# Side-chain replacements in a minibinder against a phage XkdN-like protein

The target is a phage XkdN-like protein from Bacillota.

Target sequence: MDTDKKKLLADFSHRALQRLRDKKIPKRQTLHIPSMDMDLTIRSLDYGEIMECMTLEDNGDIKRSDKYSIYLAAVEPSLRDTAKEVMAMEAELPPEDRELKEPLDIVNMFDLSEITQISTAIMELSGAMNGKVTVVEDLKK

Starting binder: MSEEELEIIFKNFKVKVAFVAMKYRNGEREAYKKVARKSLIRRIYEALKILAKEVDDPRWKELYELLKELIEDAEQ

All structures and binding outcomes described here are computed predictions rather than measurements.

## 1. V20G

Predicted affinity after V20G stands far below that of the running best, the starting binder. V20, in the binder's first helix, only grazes target M54, and the glycine variant yields no reliable model of the complex. With so little direct contact at stake, the likelier cause is that glycine destabilizes the helix or its packing within the binder.

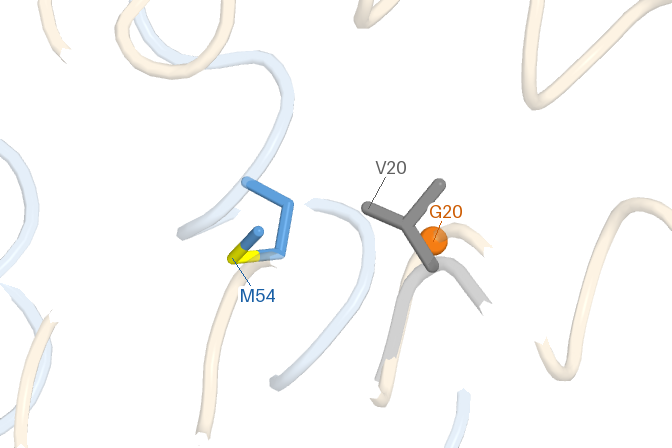
V20G near target M54, with the old side chain in gray, the new one in orange and the target in blue. The close-ups each come from a single predicted structure, whose polar contacts are dashed; the description keeps to bonds found in a majority of the models.

## 2. I8L

The I8L form is predicted to perform much worse than the running best. Both isoleucine and leucine at this first-helix position rest against target T116 and Q117, so the contacts do not explain the loss. The branching of the side chain may matter to the fit.

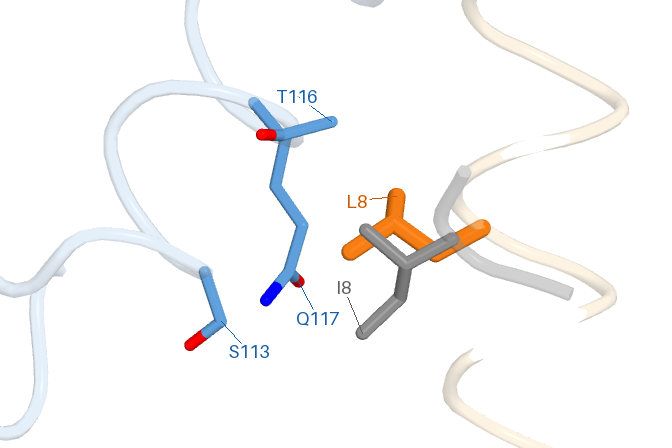
I8L with target S113, T116 and Q117.

## 3. N12Y

With N12Y in place, predicted binding falls sharply. N12, in the first helix, lies against target T116 and hydrogen-bonds to T120, whereas the tyrosine variant cannot be placed on the target with confidence. The ring is probably too bulky for a site that suits a small polar group.

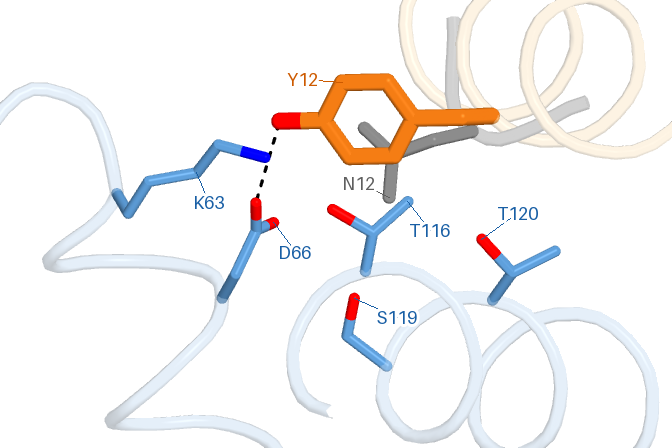
N12Y with target K63, D66, T116, S119 and T120.

## 4. K38R

For K38R, the predicted outcome is a loss of affinity. K38 sits in the loop between the binder's second and third helices and contacts target T55. Arginine keeps that contact and adds a salt bridge to target E57, so the contacts alone do not account for the decline. The larger side chain may be harder to accommodate.

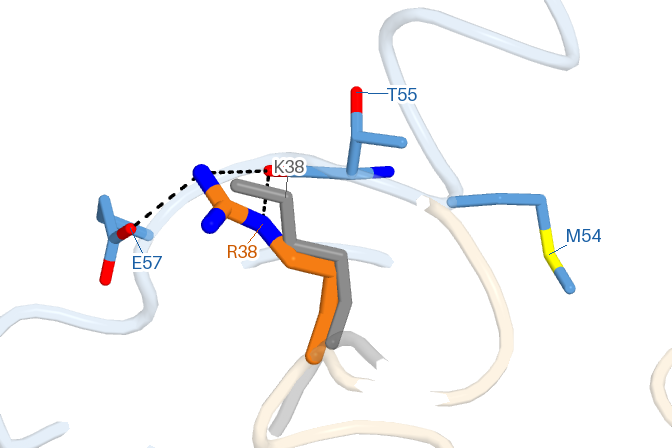
K38R with target M54, T55 and E57.

## 5. F19L+M22Q

Adding F19L+M22Q to the binder should make binding weaker. In the first helix, F19 spans target Y47, I50, M51 and M54, while leucine reaches only I50 and M123. Binder M22 lies against target N130, and glutamine merely brushes G127 and N130. Reduced hydrophobic coverage is a plausible cause, but this design cannot separate the two replacements.

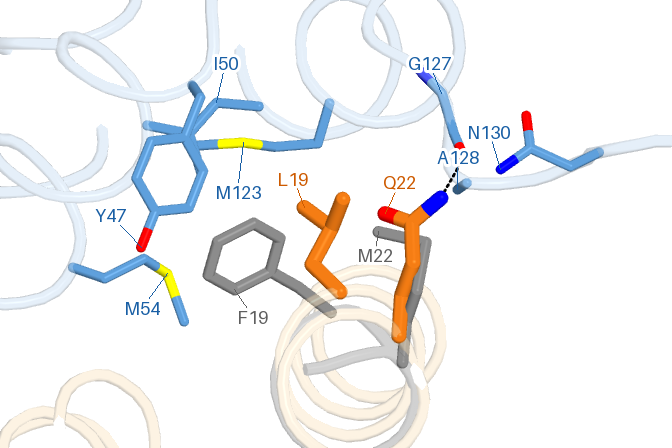
F19L+M22Q with target residues including Y47, I50, M54, M123 and N130.

## 6. V35I

Modelled binding by the V35I variant surpasses that of the running best. Both side chains extend from the second helix onto target M51 and M54. Isoleucine's extra carbon probably fills the space against these flexible, nonpolar methionines more completely. V35I is carried forward.

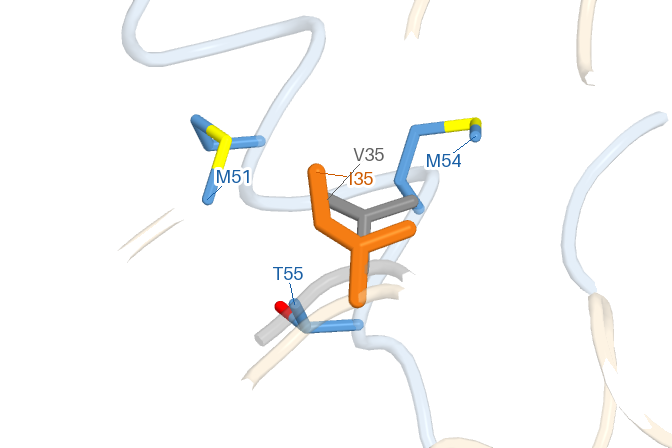
V35I with target M51, M54 and T55.

## 7. V15L

Expected affinity after V15L lies far below that of the running best. V15, in the first helix, sits against target T120 and M123, whereas leucine contacts M129 instead. Binder K11 also gains contacts with target T120 and E124, including a salt bridge to the latter. These shifts suggest that leucine does not fit the valine's site and displaces the helix.

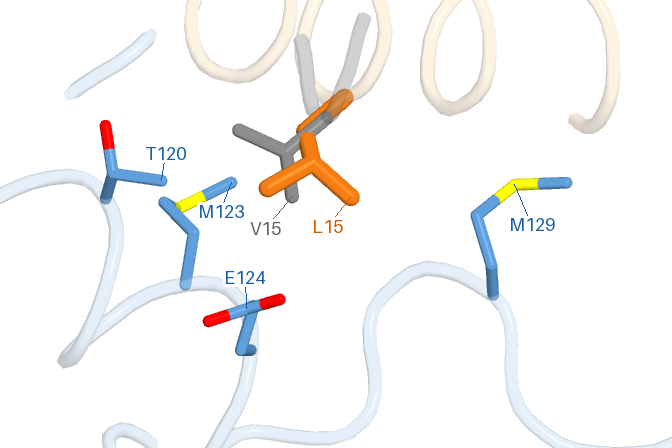
V15L with target T120, M123, E124 and M129.

## 8. K38S

The K38S form is predicted to perform better than the running best. In the running best, the loop lysine contacts target T55 and forms a salt bridge with E57. Serine exchanges these for a hydrogen bond to the backbone of target M54, while binder F19 gains target M123 and loses M51. Together with K38R, this suggests that a short hydrogen-bonding group suits the loop better than a long, charged one. K38S joins V35I in the running best.

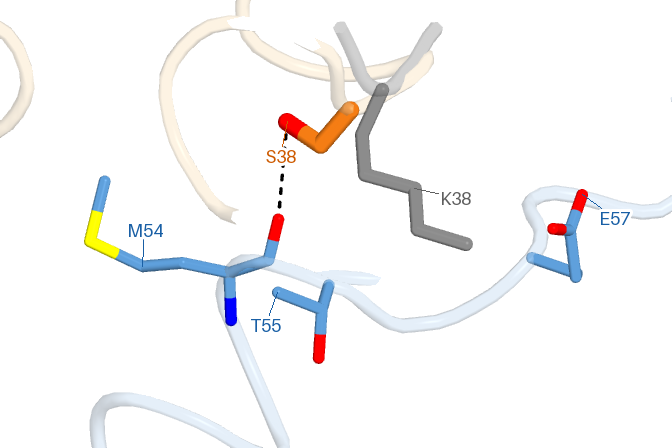
K38S with target M54, T55 and E57.

## 9. A31P

With A31P in place, computed binding stays about level. Alanine and proline both contact target M51, and binder I41 picks up target M54. Proline is probably tolerated because the position lies early in the second helix, where its lack of a backbone NH costs little. The replacement is not retained.

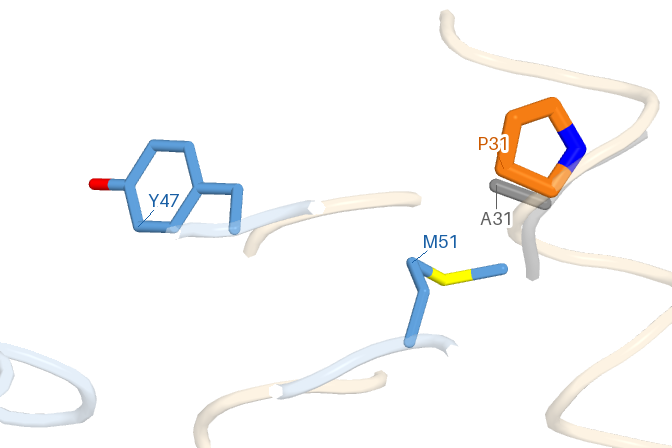
A31P with target Y47 and M51.

## 10. R43K

For R43K, the prediction is essentially no change in affinity. R43, in the third helix, lies against target D58 and I62 and forms a salt bridge with D58. Lysine preserves the bridge but loses the packing, while binder S38 and I41 gain contacts with target T55 and M54, respectively. Arginine's packing appears dispensable, though R43 stays in the running best.

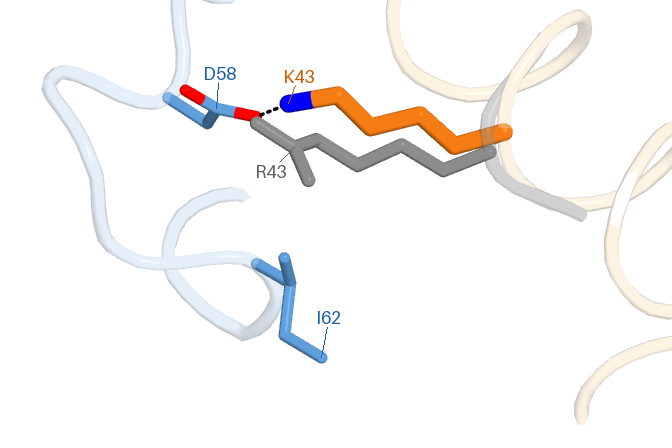
R43K with target D58 and I62.

## 11. M22T

M22T should make little difference to binding. In the running best, M22 makes only marginal contact with target N130, and threonine does the same. Elsewhere, binder I41 gains target M54 and binder F19 loses target M123. Position 22 appears peripheral, and the methionine is kept.

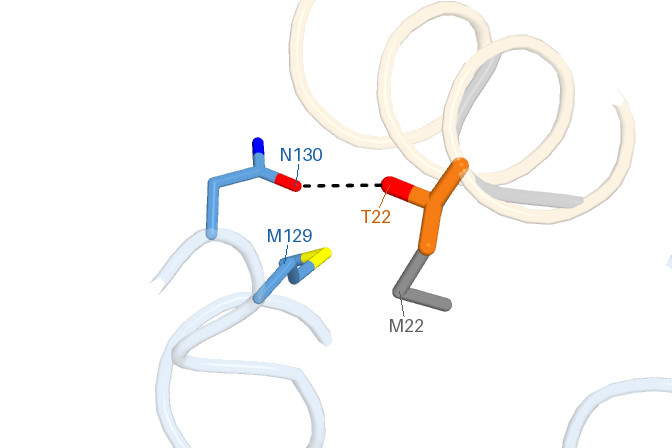
M22T with target M129 and N130.

## 12. I35E

Predicted binding by the I35E variant trails that of the running best by a wide margin. Isoleucine covers target M51 and M54, whereas glutamate gives no dependable bound arrangement. Burying a negative charge against two nonpolar side chains is probably too costly.

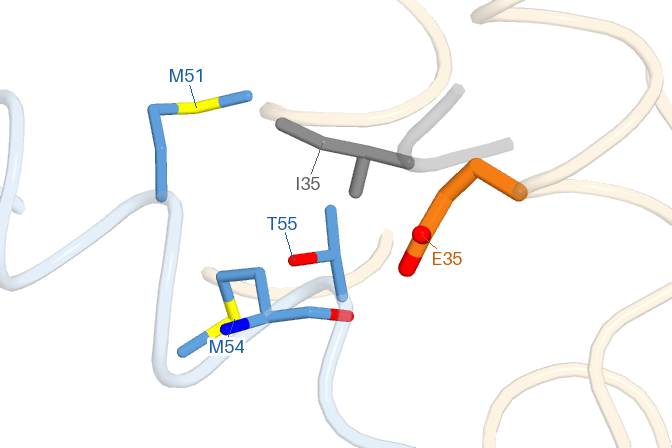
I35E with target M51, M54 and T55.

## 13. I35S

Computed affinity after I35S stands well below that of the running best, a large loss. Serine gives up both target methionines, M51 and M54, and only skims T55. Binder V15 also loses target E124, while binder I41 gains M54. Since serine is uncharged, the result suggests that position 35 needs nonpolar bulk as well as neutrality.

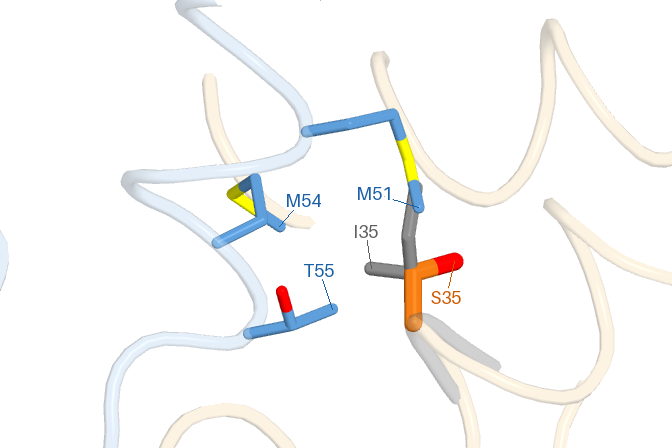
I35S with target M51, M54 and T55.

## 14. R43M

The R43M form is expected to perform on a par with the running best. Methionine loses the salt bridge to target D58 and keeps only faint contact with I62. Binder F19 trades target M123 for M51, and binder I41 gains M54. The bridge seems to contribute little, perhaps because water competes for the charges. The replacement is not carried forward.

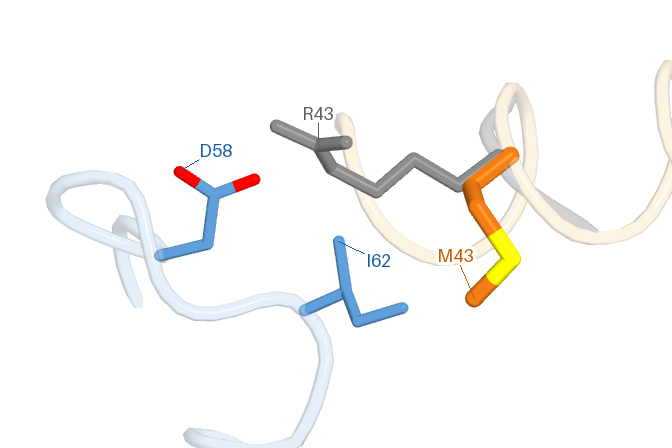
R43M with target D58 and I62.

## 15. K34Q

With K34Q in place, predicted binding holds roughly steady. K34, in the second helix, contacts target T55, and glutamine contacts both T55 and M51. Neither the positive charge nor the added contact appears decisive, and the lysine remains.

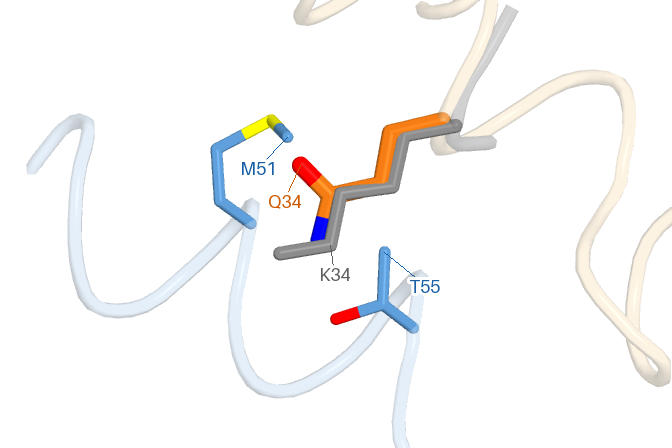
K34Q with target M51 and T55.

## 16. N12H

N12H brings a predicted loss of affinity. Histidine retains asparagine's contact with target T116 and hydrogen bond to T120, and adds a hydrogen bond to D66. The contacts therefore do not explain the decline. A size limit would fit both replacements here, since histidine fares worse than asparagine and the larger tyrosine far worse.

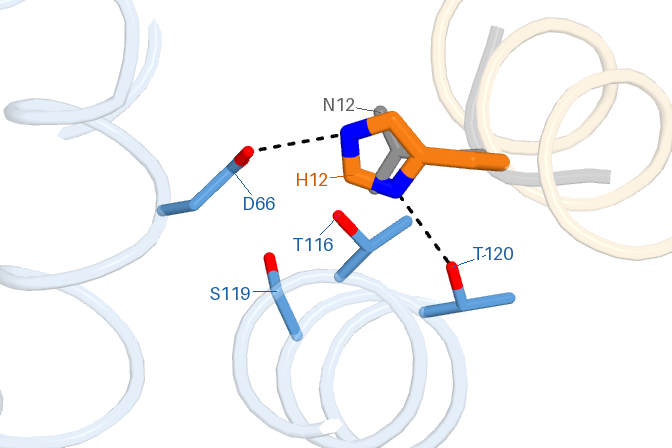
N12H with target D66, T116, S119 and T120.

## 17. I35M+I71V

Adding I35M+I71V to the binder is expected to make binding tighter. Methionine, like isoleucine, contacts target M51 and M54. Position 71, in the fourth helix, has no consistent target contact with either side chain. Binder S38 gains target T55, and contact with target M54 is gained by binder I41 and lost by F19. A flexible methionine may mould better to the target, but an indirect effect of I71V cannot be excluded. Both replacements are carried forward alongside K38S.

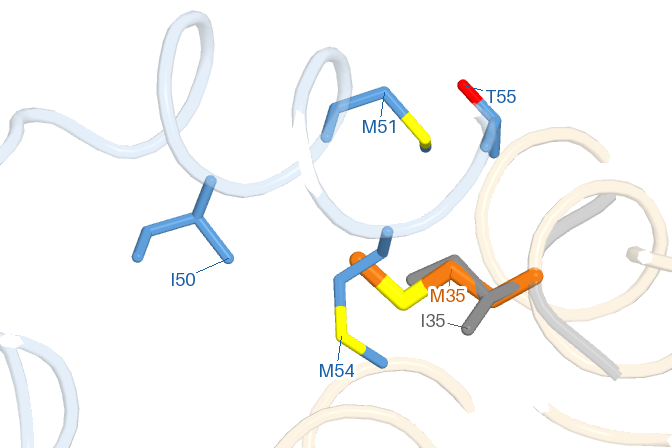
I35M with target I50, M51, M54 and T55.

## 18. S39R

Modelled binding by the S39R variant resembles that of the running best. S39, at the start of the third helix, is only in slight contact with target L56 and D58, while arginine forms a salt bridge with D58. As at position 43, pairing with this aspartate seems to add little. The replacement is not retained.

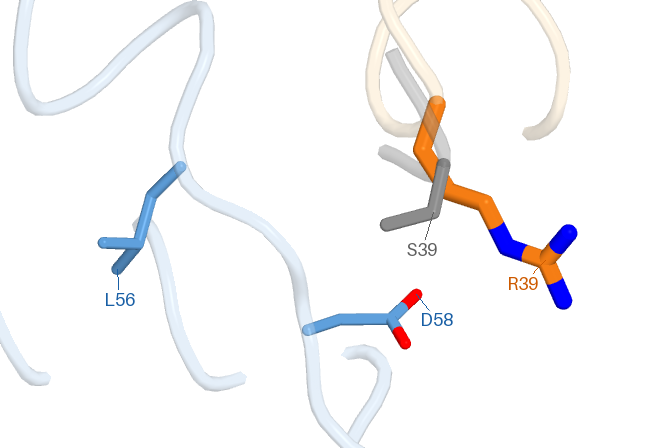
S39R with target L56 and D58.

## The best design and the target's preferences

The best design overall is design 17, which differs from the start by V35M+K38S+I71V. It is predicted to bind far better than the starting binder, and its interface is modelled with confidence.

Final binder: MSEEELEIIFKNFKVKVAFVAMKYRNGEREAYKKMARSSLIRRIYEALKILAKEVDDPRWKELYELLKELVEDAEQ

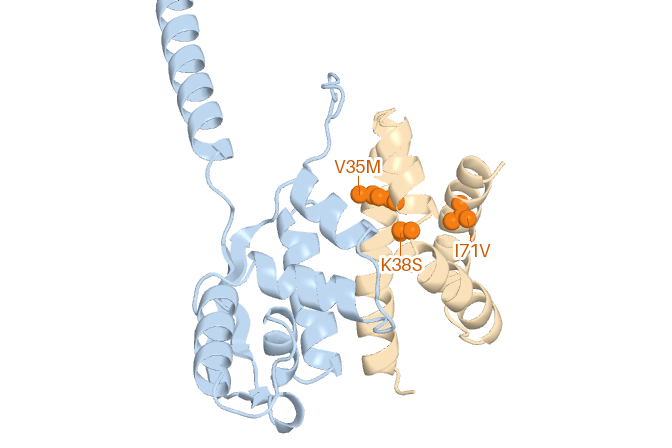
The final complex, with the target in pale blue, the binder in pale orange and the side chains that differ from the start as orange spheres.

The predictions favor nonpolar coverage of target M51 and M54. Binder position 35 does best with a sizeable hydrophobic side chain, either isoleucine or, as tested with I71V, methionine. Binder L40 and I41 also contact M54, though neither was varied. At position 38, the models prefer a short serine that hydrogen-bonds to the backbone of M54 over lysine or arginine.

Along the binder's first helix, the predictions favor the original side chains: I8 against target T116 and Q117, a compact N12 hydrogen-bonded to T120, a small V15 against M123 and E124, and V20 over glycine. F19, which in the final design contacts target I50, M123, S126 and G127, is probably worth keeping, although it was changed only together with M22. Binder K16 forms a salt bridge with target D66 that remains untested.

Binder positions 22, 31, 34, 39 and 43 tolerate the single replacements tried, and salt bridges to target E57 or D58 bring no predicted advantage. The models argue most strongly against glutamate or serine at 35, tyrosine at 12, leucine at 8 or 15, and glycine at 20.